# Side-chain changes in a minibinder against a DUF370 protein

## The target and its site

The target was a DUF370 domain-containing protein from Bacillaceae, possibly represented here by a single domain.

Target sequence: MYLHIGEEIMVRASEVVAIFDKRLLKTEWKETLTANSLEKIKNISKNNIKSIVVTTEYIYLSPLASTTLKKRLDEPPMSESVSNIGIS

The site comprised a strand from Val17 to Phe20, a helix and loop region extending to Leu33, the helical residues Ser37, Lys40 and Lys70, and a strand-loop-strand segment from Val54 to Ile59. The binder was a helical protein of 90 residues that initially could not be placed reliably on the target.

Starting binder sequence: MSELEELIEEFKEEIKKKGPSPTYDIVLEMIESQAKKFEKEYEKFVKNGKFDPSLKAKYERLKEFLEQFSSLSPKASKLINLIEERLKNQ

Here is the predicted structure of the unmutated complex.
């Protein structure tokens, strides 16, 4: 099962470790999560980061709200499209 | 080493047993750093009676993080219980 996390990016639901709200970016953790030196952090949001999706391989900065993503984990995926996986 | 720091080290070891994952290293470092900062503020509260109004919110945020990892490690529940005990003693 796949979870759509924005900008046509899909991750395996079984690999999702945690989904945090954007409030995390207002804490001491902002510097770690926005450091450009960490290749494991992928910002897929163009303008507004609304959630942080932690998977086993990457941490994604997603434009979708954490409540939206958690709701999608409780439902079947809307689509399984495999298109351009962007790295911002 | 404080009780919170010991539980954090046990939690880190348990998560690392799940296999190599660079994202786990990042998350564990974040949790450890937050826990150490909160422990220092709690020690000040115990010694001096100085209550920082933001301390409760900081502990509740750390608890919310740990709840998301409870499926990966039963040590998360121990950490949550310790945090809740700290919040009661305020």
């Amino acid at each position: 099962m796949y979870l759509h996390i924005g900008e046509e990016i899909m991750v395996r639901a079984s690999e999702v470790v945690a989904i945090f709200d954007k409030r995390l970016l207002k804490t001491e953790w902002k510097e770690t999560l926005t450091a450009n030196s960490l290749e494991k952090i992928k910002n897929i949001s163009k303008n507004n980061i609304k959630s942080i999706v932690v998977t086993t391989e990457y941490i994604y900065l997603s434009p979708l709200a954490s409540t939206t993503l958690k709701k999608r984990l409780d439902e079947p995926p809307m689509s399984e499209s495999v298109s351009n996986i962007g790295i911002s | 080493m404080s009780e919170l720091e010991e539980l954090i080290e046990e939690f880190k070891e348990e998560i690392k047993k799940k296999g190599p994952s660079p994202t786990y290293d990042i998350v564990l470092e974040m949790i450890e750093s937050q826990a150490k900062k909160f422990e220092k503020e709690y020690e000040k509260f115990v010694k001096n009676g100085k209550f920082d109004p933001s301390l409760k919110a900081k502990y509740e945020r750390l608890k919310e993080f740990l709840e998301q990892f409870s499926s990966l490690s039963p040590k998360a529940s121990k950490l949550i219980n310790l945090i809740e005990e700290r919040l009661k003693n305020q």

At each step, a script changed the working design, meaning the best binder so far, and the variant was compared with it. All structures and effects on binding came from computation, and none was measured.

## The binder's second and third helices

The first step combined I26M and I31L in helix 2 with F65P in helix 3, and left predicted binding about the same. Met26 lay against target Ile41 and Ile59, Leu31 against target Trp29, and Pro65 against target Phe20 and Trp29. Proline tends to disrupt helices, which may have offset these nonpolar contacts. The changes were not kept.

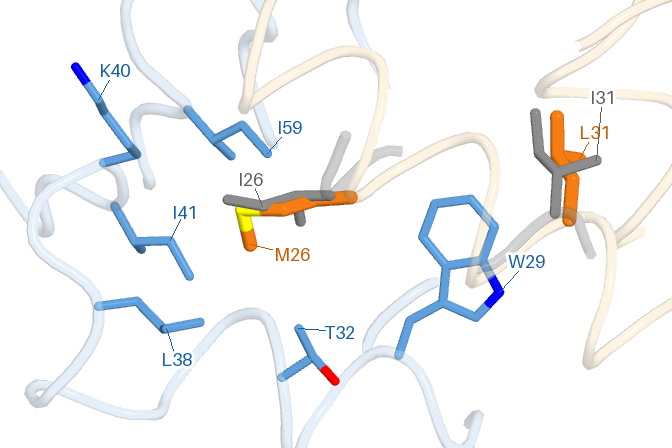
I26M and I31L near target Trp29, Ile41 and Ile59, with old side chains in gray, new ones in orange and target residues in blue. In every panel, a dashed line is a polar contact in that particular model; the text counts only contacts that most of the models share.

K37R in helix 2 and E64D in helix 3 were computed to be roughly neutral together. Arg37 formed a salt bridge with target Glu28, while Asp64 only grazed target Lys70. Both changes preserved charge and perhaps altered the surface too little to matter. The starting sequence remained the working design.

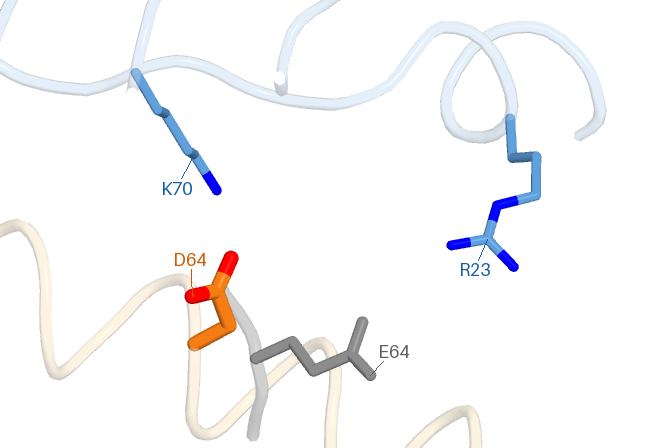
E64D with target Arg23 and Lys70.

R61L in helix 3, with N89Q in helix 4, gave a variant predicted to bind better. Leu61 brushed target Leu24 and Thr27, and Gln89 had no lasting contact. Leucine may suit the nonpolar surface of target Leu24 better than arginine, but such light contacts explained little, and neither change was tested alone. Both entered the working design.

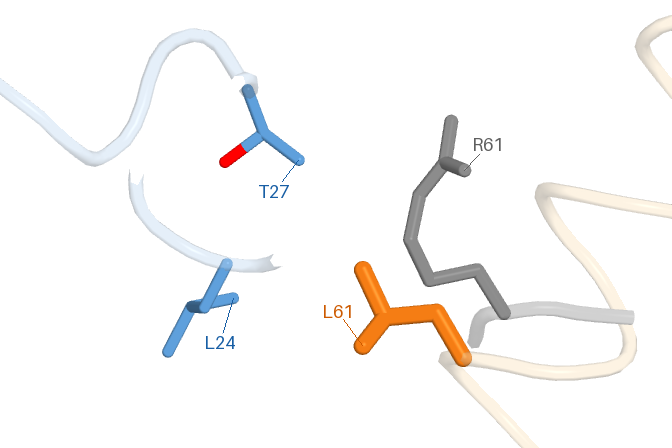
R61L with target Leu24 and Thr27.

## Around the target's Val54 to Ile59 segment

The next step, T23I in helix 2 with E64N and F65M in helix 3, was computed to be favorable. Ile23 gave up threonine's hydrogen bond to the backbone of target Thr55, kept its packing against target Glu57, Tyr58 and Ile59, and reached target Lys40. Position 64 exchanged contact with target Phe20 and a salt bridge to target Lys70 for packing and a backbone hydrogen bond at target Asp21. Met65 covered target Phe20 and Leu24, as phenylalanine had. Binder Met30, Ser33 and Gln34 also gained contacts, suggesting a better seating of helix 2. All three changes were carried forward, their separate contributions unknown.

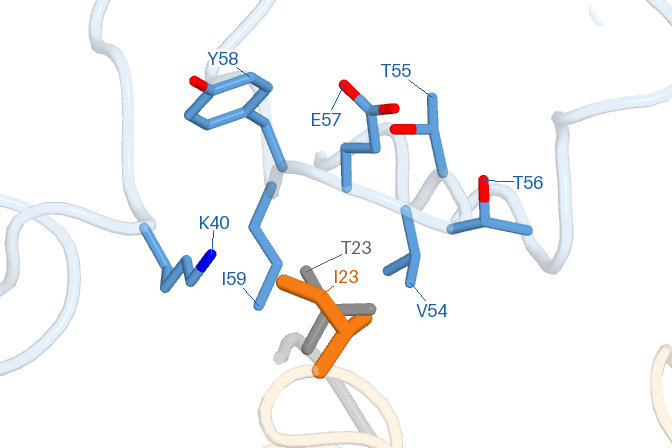
T23I with target Lys40 and the segment from Val54 to Ile59.

I23Y alone was predicted to make binding far worse. Where isoleucine had rested against target Lys40 and Glu57 to Ile59, tyrosine left the binder without a reliable placement. The aromatic ring was probably too bulky for this spot, and Ile23 was retained.

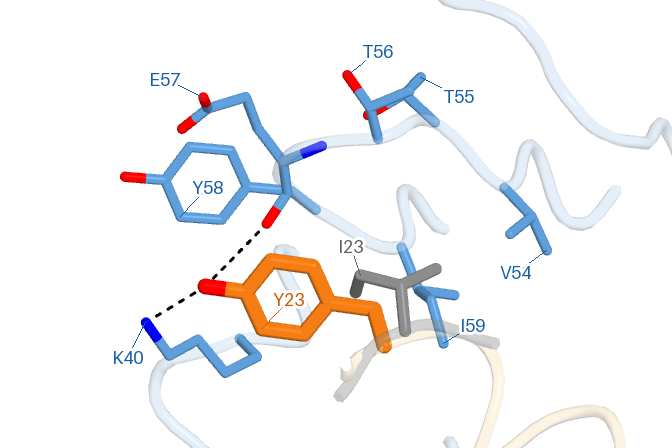
I23Y with target Lys40, Glu57, Tyr58 and Ile59.

Combining I23Y with M30S and F69Q was computed to be strongly unfavorable, and again no dependable complex emerged. Met30 had touched target Phe20, Leu24, Trp29 and Leu33, and Phe69 had covered target Val17, Ala18 and Phe20. Polar replacements would seem ill suited to these hydrophobic surfaces, although Tyr23 alone could account for the result. The variant was discarded.

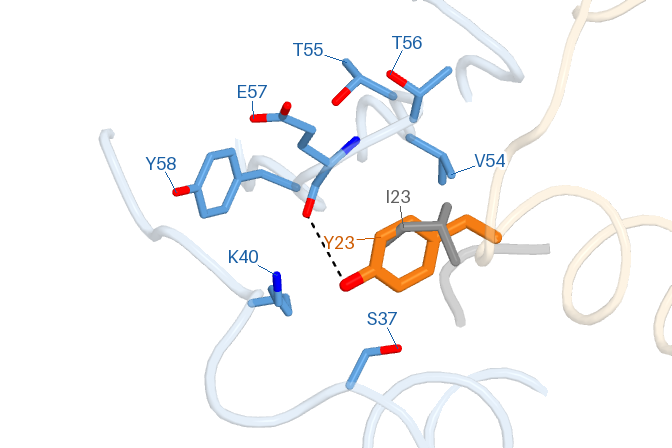
I23Y with target Ser37, Lys40 and Val54 to Tyr58.

## Helix 3 and the face along the target's Val17 to Leu33

With A57E in helix 3, the design was predicted to bind far better. Neither alanine nor glutamate at this binder position made persistent contact with the target. Elsewhere, binder Ile26 gained packing against target Leu33, Ser37 and Lys40, while binder Glu29 left target Trp29 and binder Met30 left target Phe20 and Leu24. The effect was presumably indirect, perhaps through charge or helix positioning, but the contacts did not establish a cause. The change was kept.

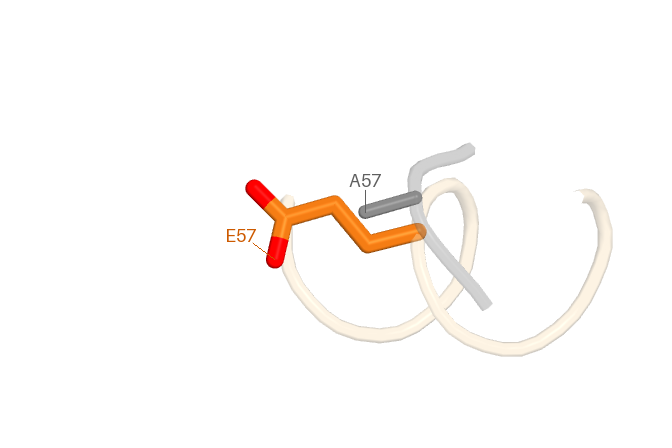
A57E, with no target residue near enough to be drawn.

The pair Q34S and Q68V was computed to be highly unfavorable and was dropped. Gln34 had packed against target Leu24 and Thr27 and hydrogen-bonded to the latter, whereas the shorter serine bonded to target Trp29. Gln68 had lain over target Ala18 and Phe20 and bonded to the backbone of target Ile19, whereas valine touched only target Val17. A valine side chain cannot hydrogen-bond to a strand, and the reach and polar tip of either glutamine may have mattered.

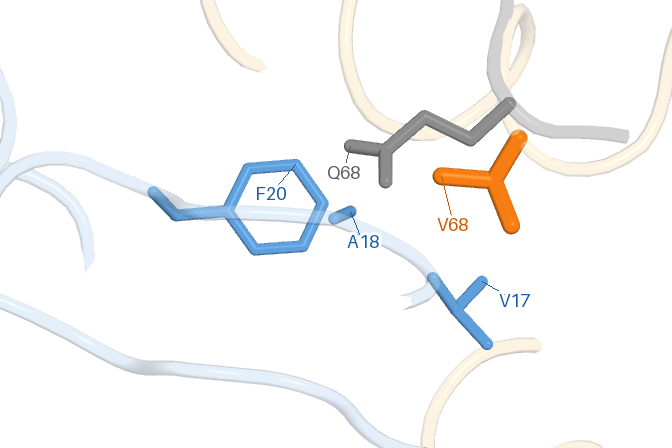
Q68V with target Val17, Ala18 and Phe20, the old binder laid onto the new pose.

M30L with K37R gave far worse predicted binding. Leu30 kept methionine's contact with target Trp29 and added target Thr32. Arg37 formed a salt bridge with target Glu28, which lysine had only skimmed. However, binder Ile26 moved from target Leu33, Ser37 and Lys40 to Leu38, a displacement that may have outweighed the local gains. Neither change was adopted.

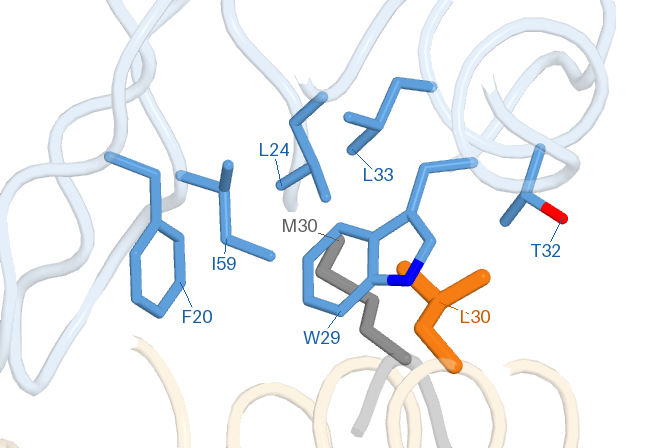
M30L with target Phe20, Leu24, Trp29 and Thr32.

The variant carrying I23K and Q34D was predicted to bind much worse and was set aside. The binder shifted, and Lys23 abandoned isoleucine's site for target Val17 and the backbone of target Ser14. Asp34 lost glutamine's hold on target Leu24 and Thr27 and scarcely reached target Thr32. Charged groups are costly to bury, which may explain why neither occupied the former site.

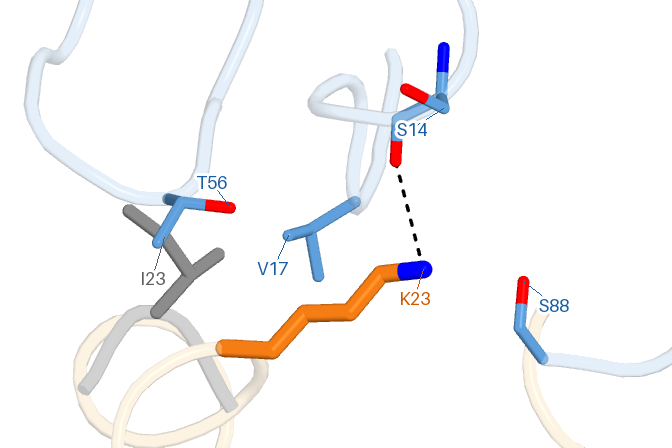
I23K with target Ser14, Val17 and Thr56, the old binder superimposed on the new pose.

I26K and F69Y together were computed to be very unfavorable. Ile26 had contacted target Leu33, Ser37, Lys40 and Ile59, of which lysine retained only Leu33. Tyr69 hydrogen-bonded to the backbone of target Val17 but lost phenylalanine's packing along that strand, and binder Ile23 lost much of its own site. Both positions appeared better served by nonpolar side chains, though their effects were not separated. The working design was unchanged.

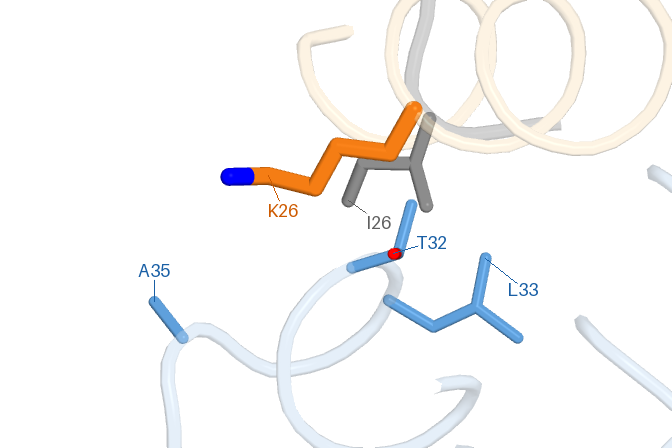
I26K with target Thr32, Leu33 and Ala35, the old binder overlaid on the new pose.

The single change M65A worsened predicted binding. Alanine still touched target Phe20 but no longer reached target Leu24, and binder Ile26 lost contact with target Leu33. A longer hydrophobic side chain seemed necessary to span this patch, and Met65 stayed.

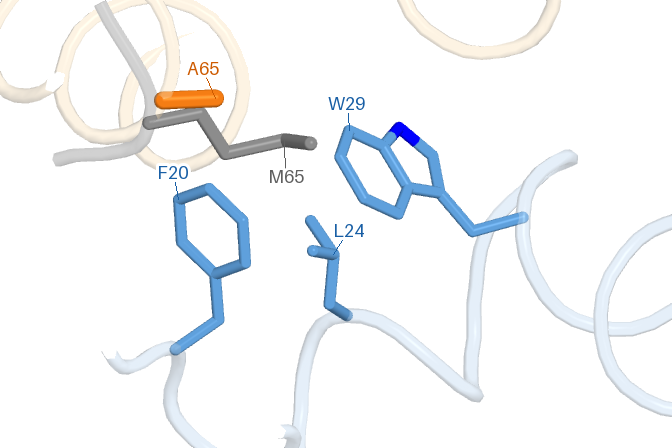
M65A with target Phe20, Leu24 and Trp29.

## Helix 2 and the target's Thr27 to Leu33 loop

Q34Y with K37N produced a design predicted to bind far worse. Tyr34 preserved packing against target Leu24 and Thr27 but lacked glutamine's hydrogen bond, and Asn37 lost lysine's faint contact with the loop. Binder Ile26 again parted from target Leu33, Ser37 and Lys40. The missing bond or the altered seating of the helix may have been responsible, and both changes were rejected.

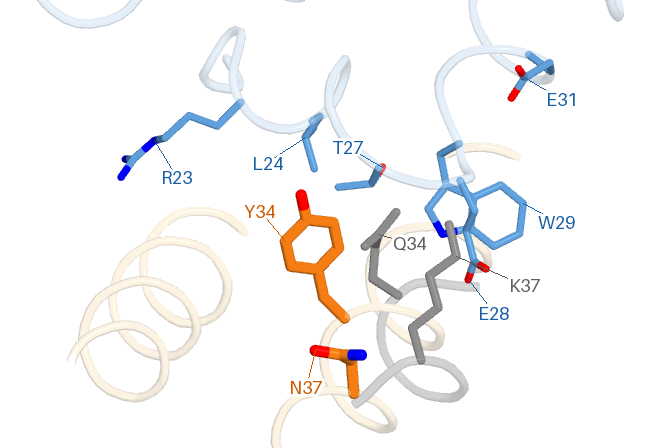
Q34Y and K37N with target Leu24, Thr27, Glu28 and Trp29.

D25E and E29G were computed to be favorable as a pair. Position 25 had no stable target contact before or after. Glu29 had grazed target Thr32 and Leu33, and glycine grazed only the former. Removing a carboxylate near the acidic target residues Glu28 and Glu31 may have eased repulsion, although the direct contacts offered little explanation. Both changes joined the working design, in which binder Lys37 formed a salt bridge with target Glu31.

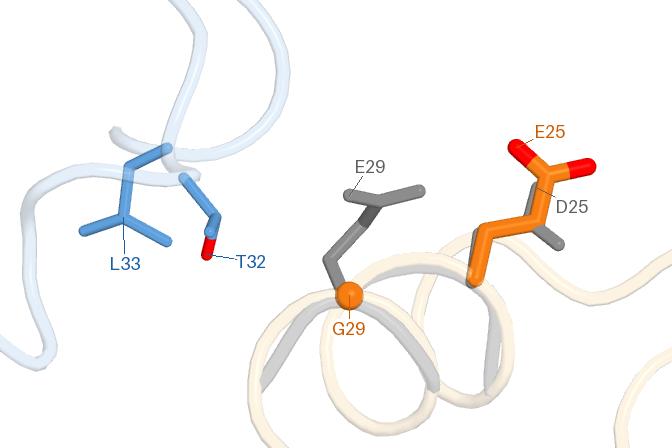
E29G and D25E with target Thr32 and Leu33.

## The target's strands and adjoining loops

The combination of I23L and Q68F was predicted to be strongly unfavorable. Relative to isoleucine, Leu23 gained target Val54 and Thr55 but lost target Ile59. Phe68 spread over target Val17, Ala18, Ile19 and Leu73, at the expense of glutamine's hydrogen bond to the Ile19 backbone. Broader packing apparently did not compensate for the lost bond or the altered fit at position 23. The variant was not kept.

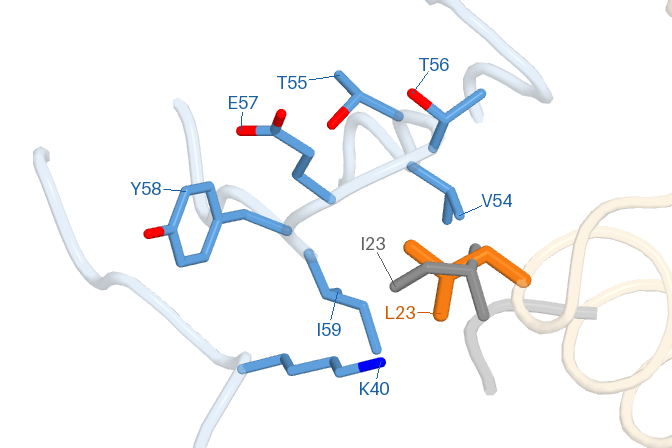
I23L with target Lys40 and Val54 to Ile59.

With I23V, K37Q and L72N, the design was predicted to bind worse. Val23 kept most of isoleucine's contacts but fell short of target Thr56, and Gln37 lost the salt bridge to target Glu31. Position 72 had no regular target contact in either form, though nearby binder Phe69 lost target Ala18. Any of these losses could have contributed, and the working design stood.

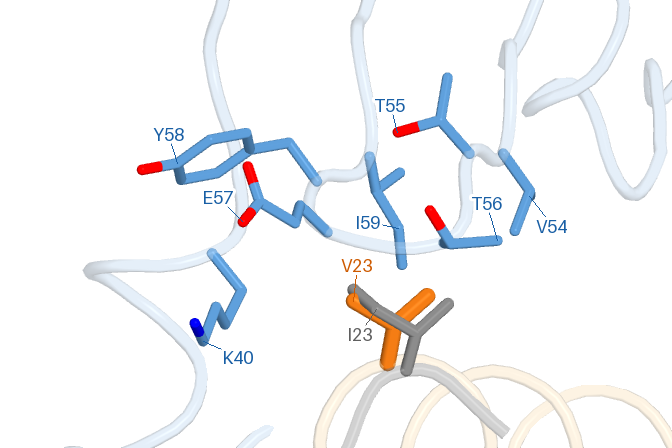
I23V with target Lys40, Thr56, Tyr58 and Ile59.

V27A, Q34H and K37L were together computed to be highly unfavorable and were not adopted. Ala27 kept valine's contact with target Phe20 but lost target Val54. His34 touched target Leu24 without bonding to target Thr27, and Leu37 traded the salt bridge for packing against that threonine. The variant probably suffered from both thinner hydrophobic packing and weaker polar attachment to the loop.

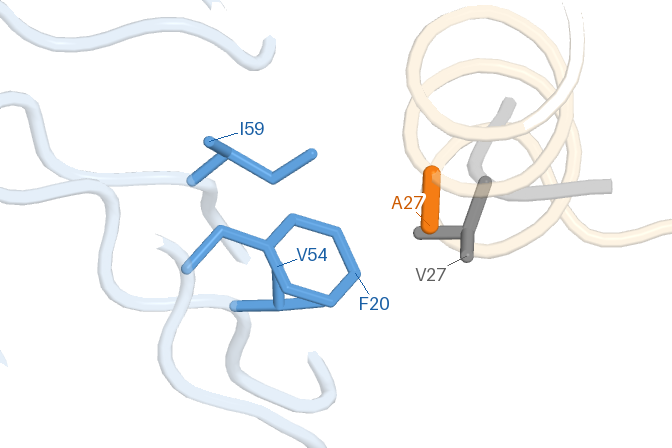
V27A with target Phe20, Val54 and Ile59.

## The interface as a whole

The best design carried T23I, D25E, E29G, A57E, R61L, E64N, F65M and N89Q. It was predicted to bind far better than the starting binder, with a confidently modelled interface.

Final binder sequence: MSELEELIEEFKEEIKKKGPSPIYEIVLGMIESQAKKFEKEYEKFVKNGKFDPSLKEKYELLKNMLEQFSSLSPKASKLINLIEERLKQQ

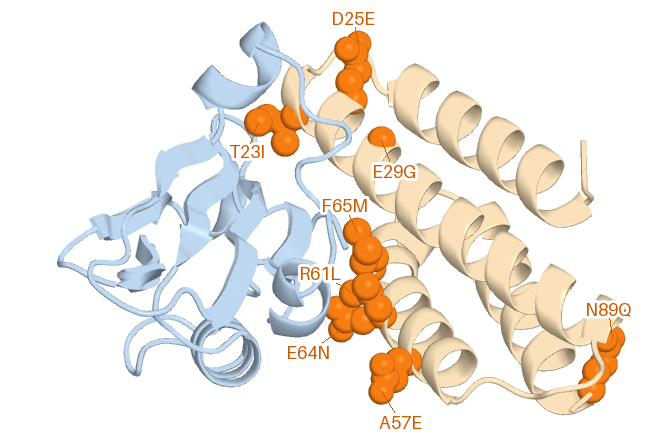
The final complex, with the target in pale blue, the binder in pale orange and side chains that differ from the start as orange spheres.

The predictions favored a hydrophobic face built from two binder helices. On helix 2, this meant isoleucine at 23 against target Lys40 and Thr56 to Ile59, isoleucine at 26 against target Ser37, Lys40 and Ile59, valine at 27 over target Phe20 and Val54, and methionine at 30 beside target Trp29. On helix 3, sizeable nonpolar side chains at 61, 65 and 69 covered the surface from target Leu24 to Val17.

Around that face, the favored design placed glutamines at 34 and 68, bonded to target Thr27 and the Ile19 backbone, respectively. Binder Ser33 and Lys37 engaged target Glu31, and binder Glu60 paired with target Arg23. Glutamate at binder position 57 was strongly favored despite making no steady contact.

The clearest things to avoid were tyrosine at 23 and alanine at 65, each tested alone. With less certainty, because the changes came in groups, the predictions also disfavored charged or polar residues within the hydrophobic face, replacement of either glutamine, and changes that drew binder Ile26 away from target Lys40.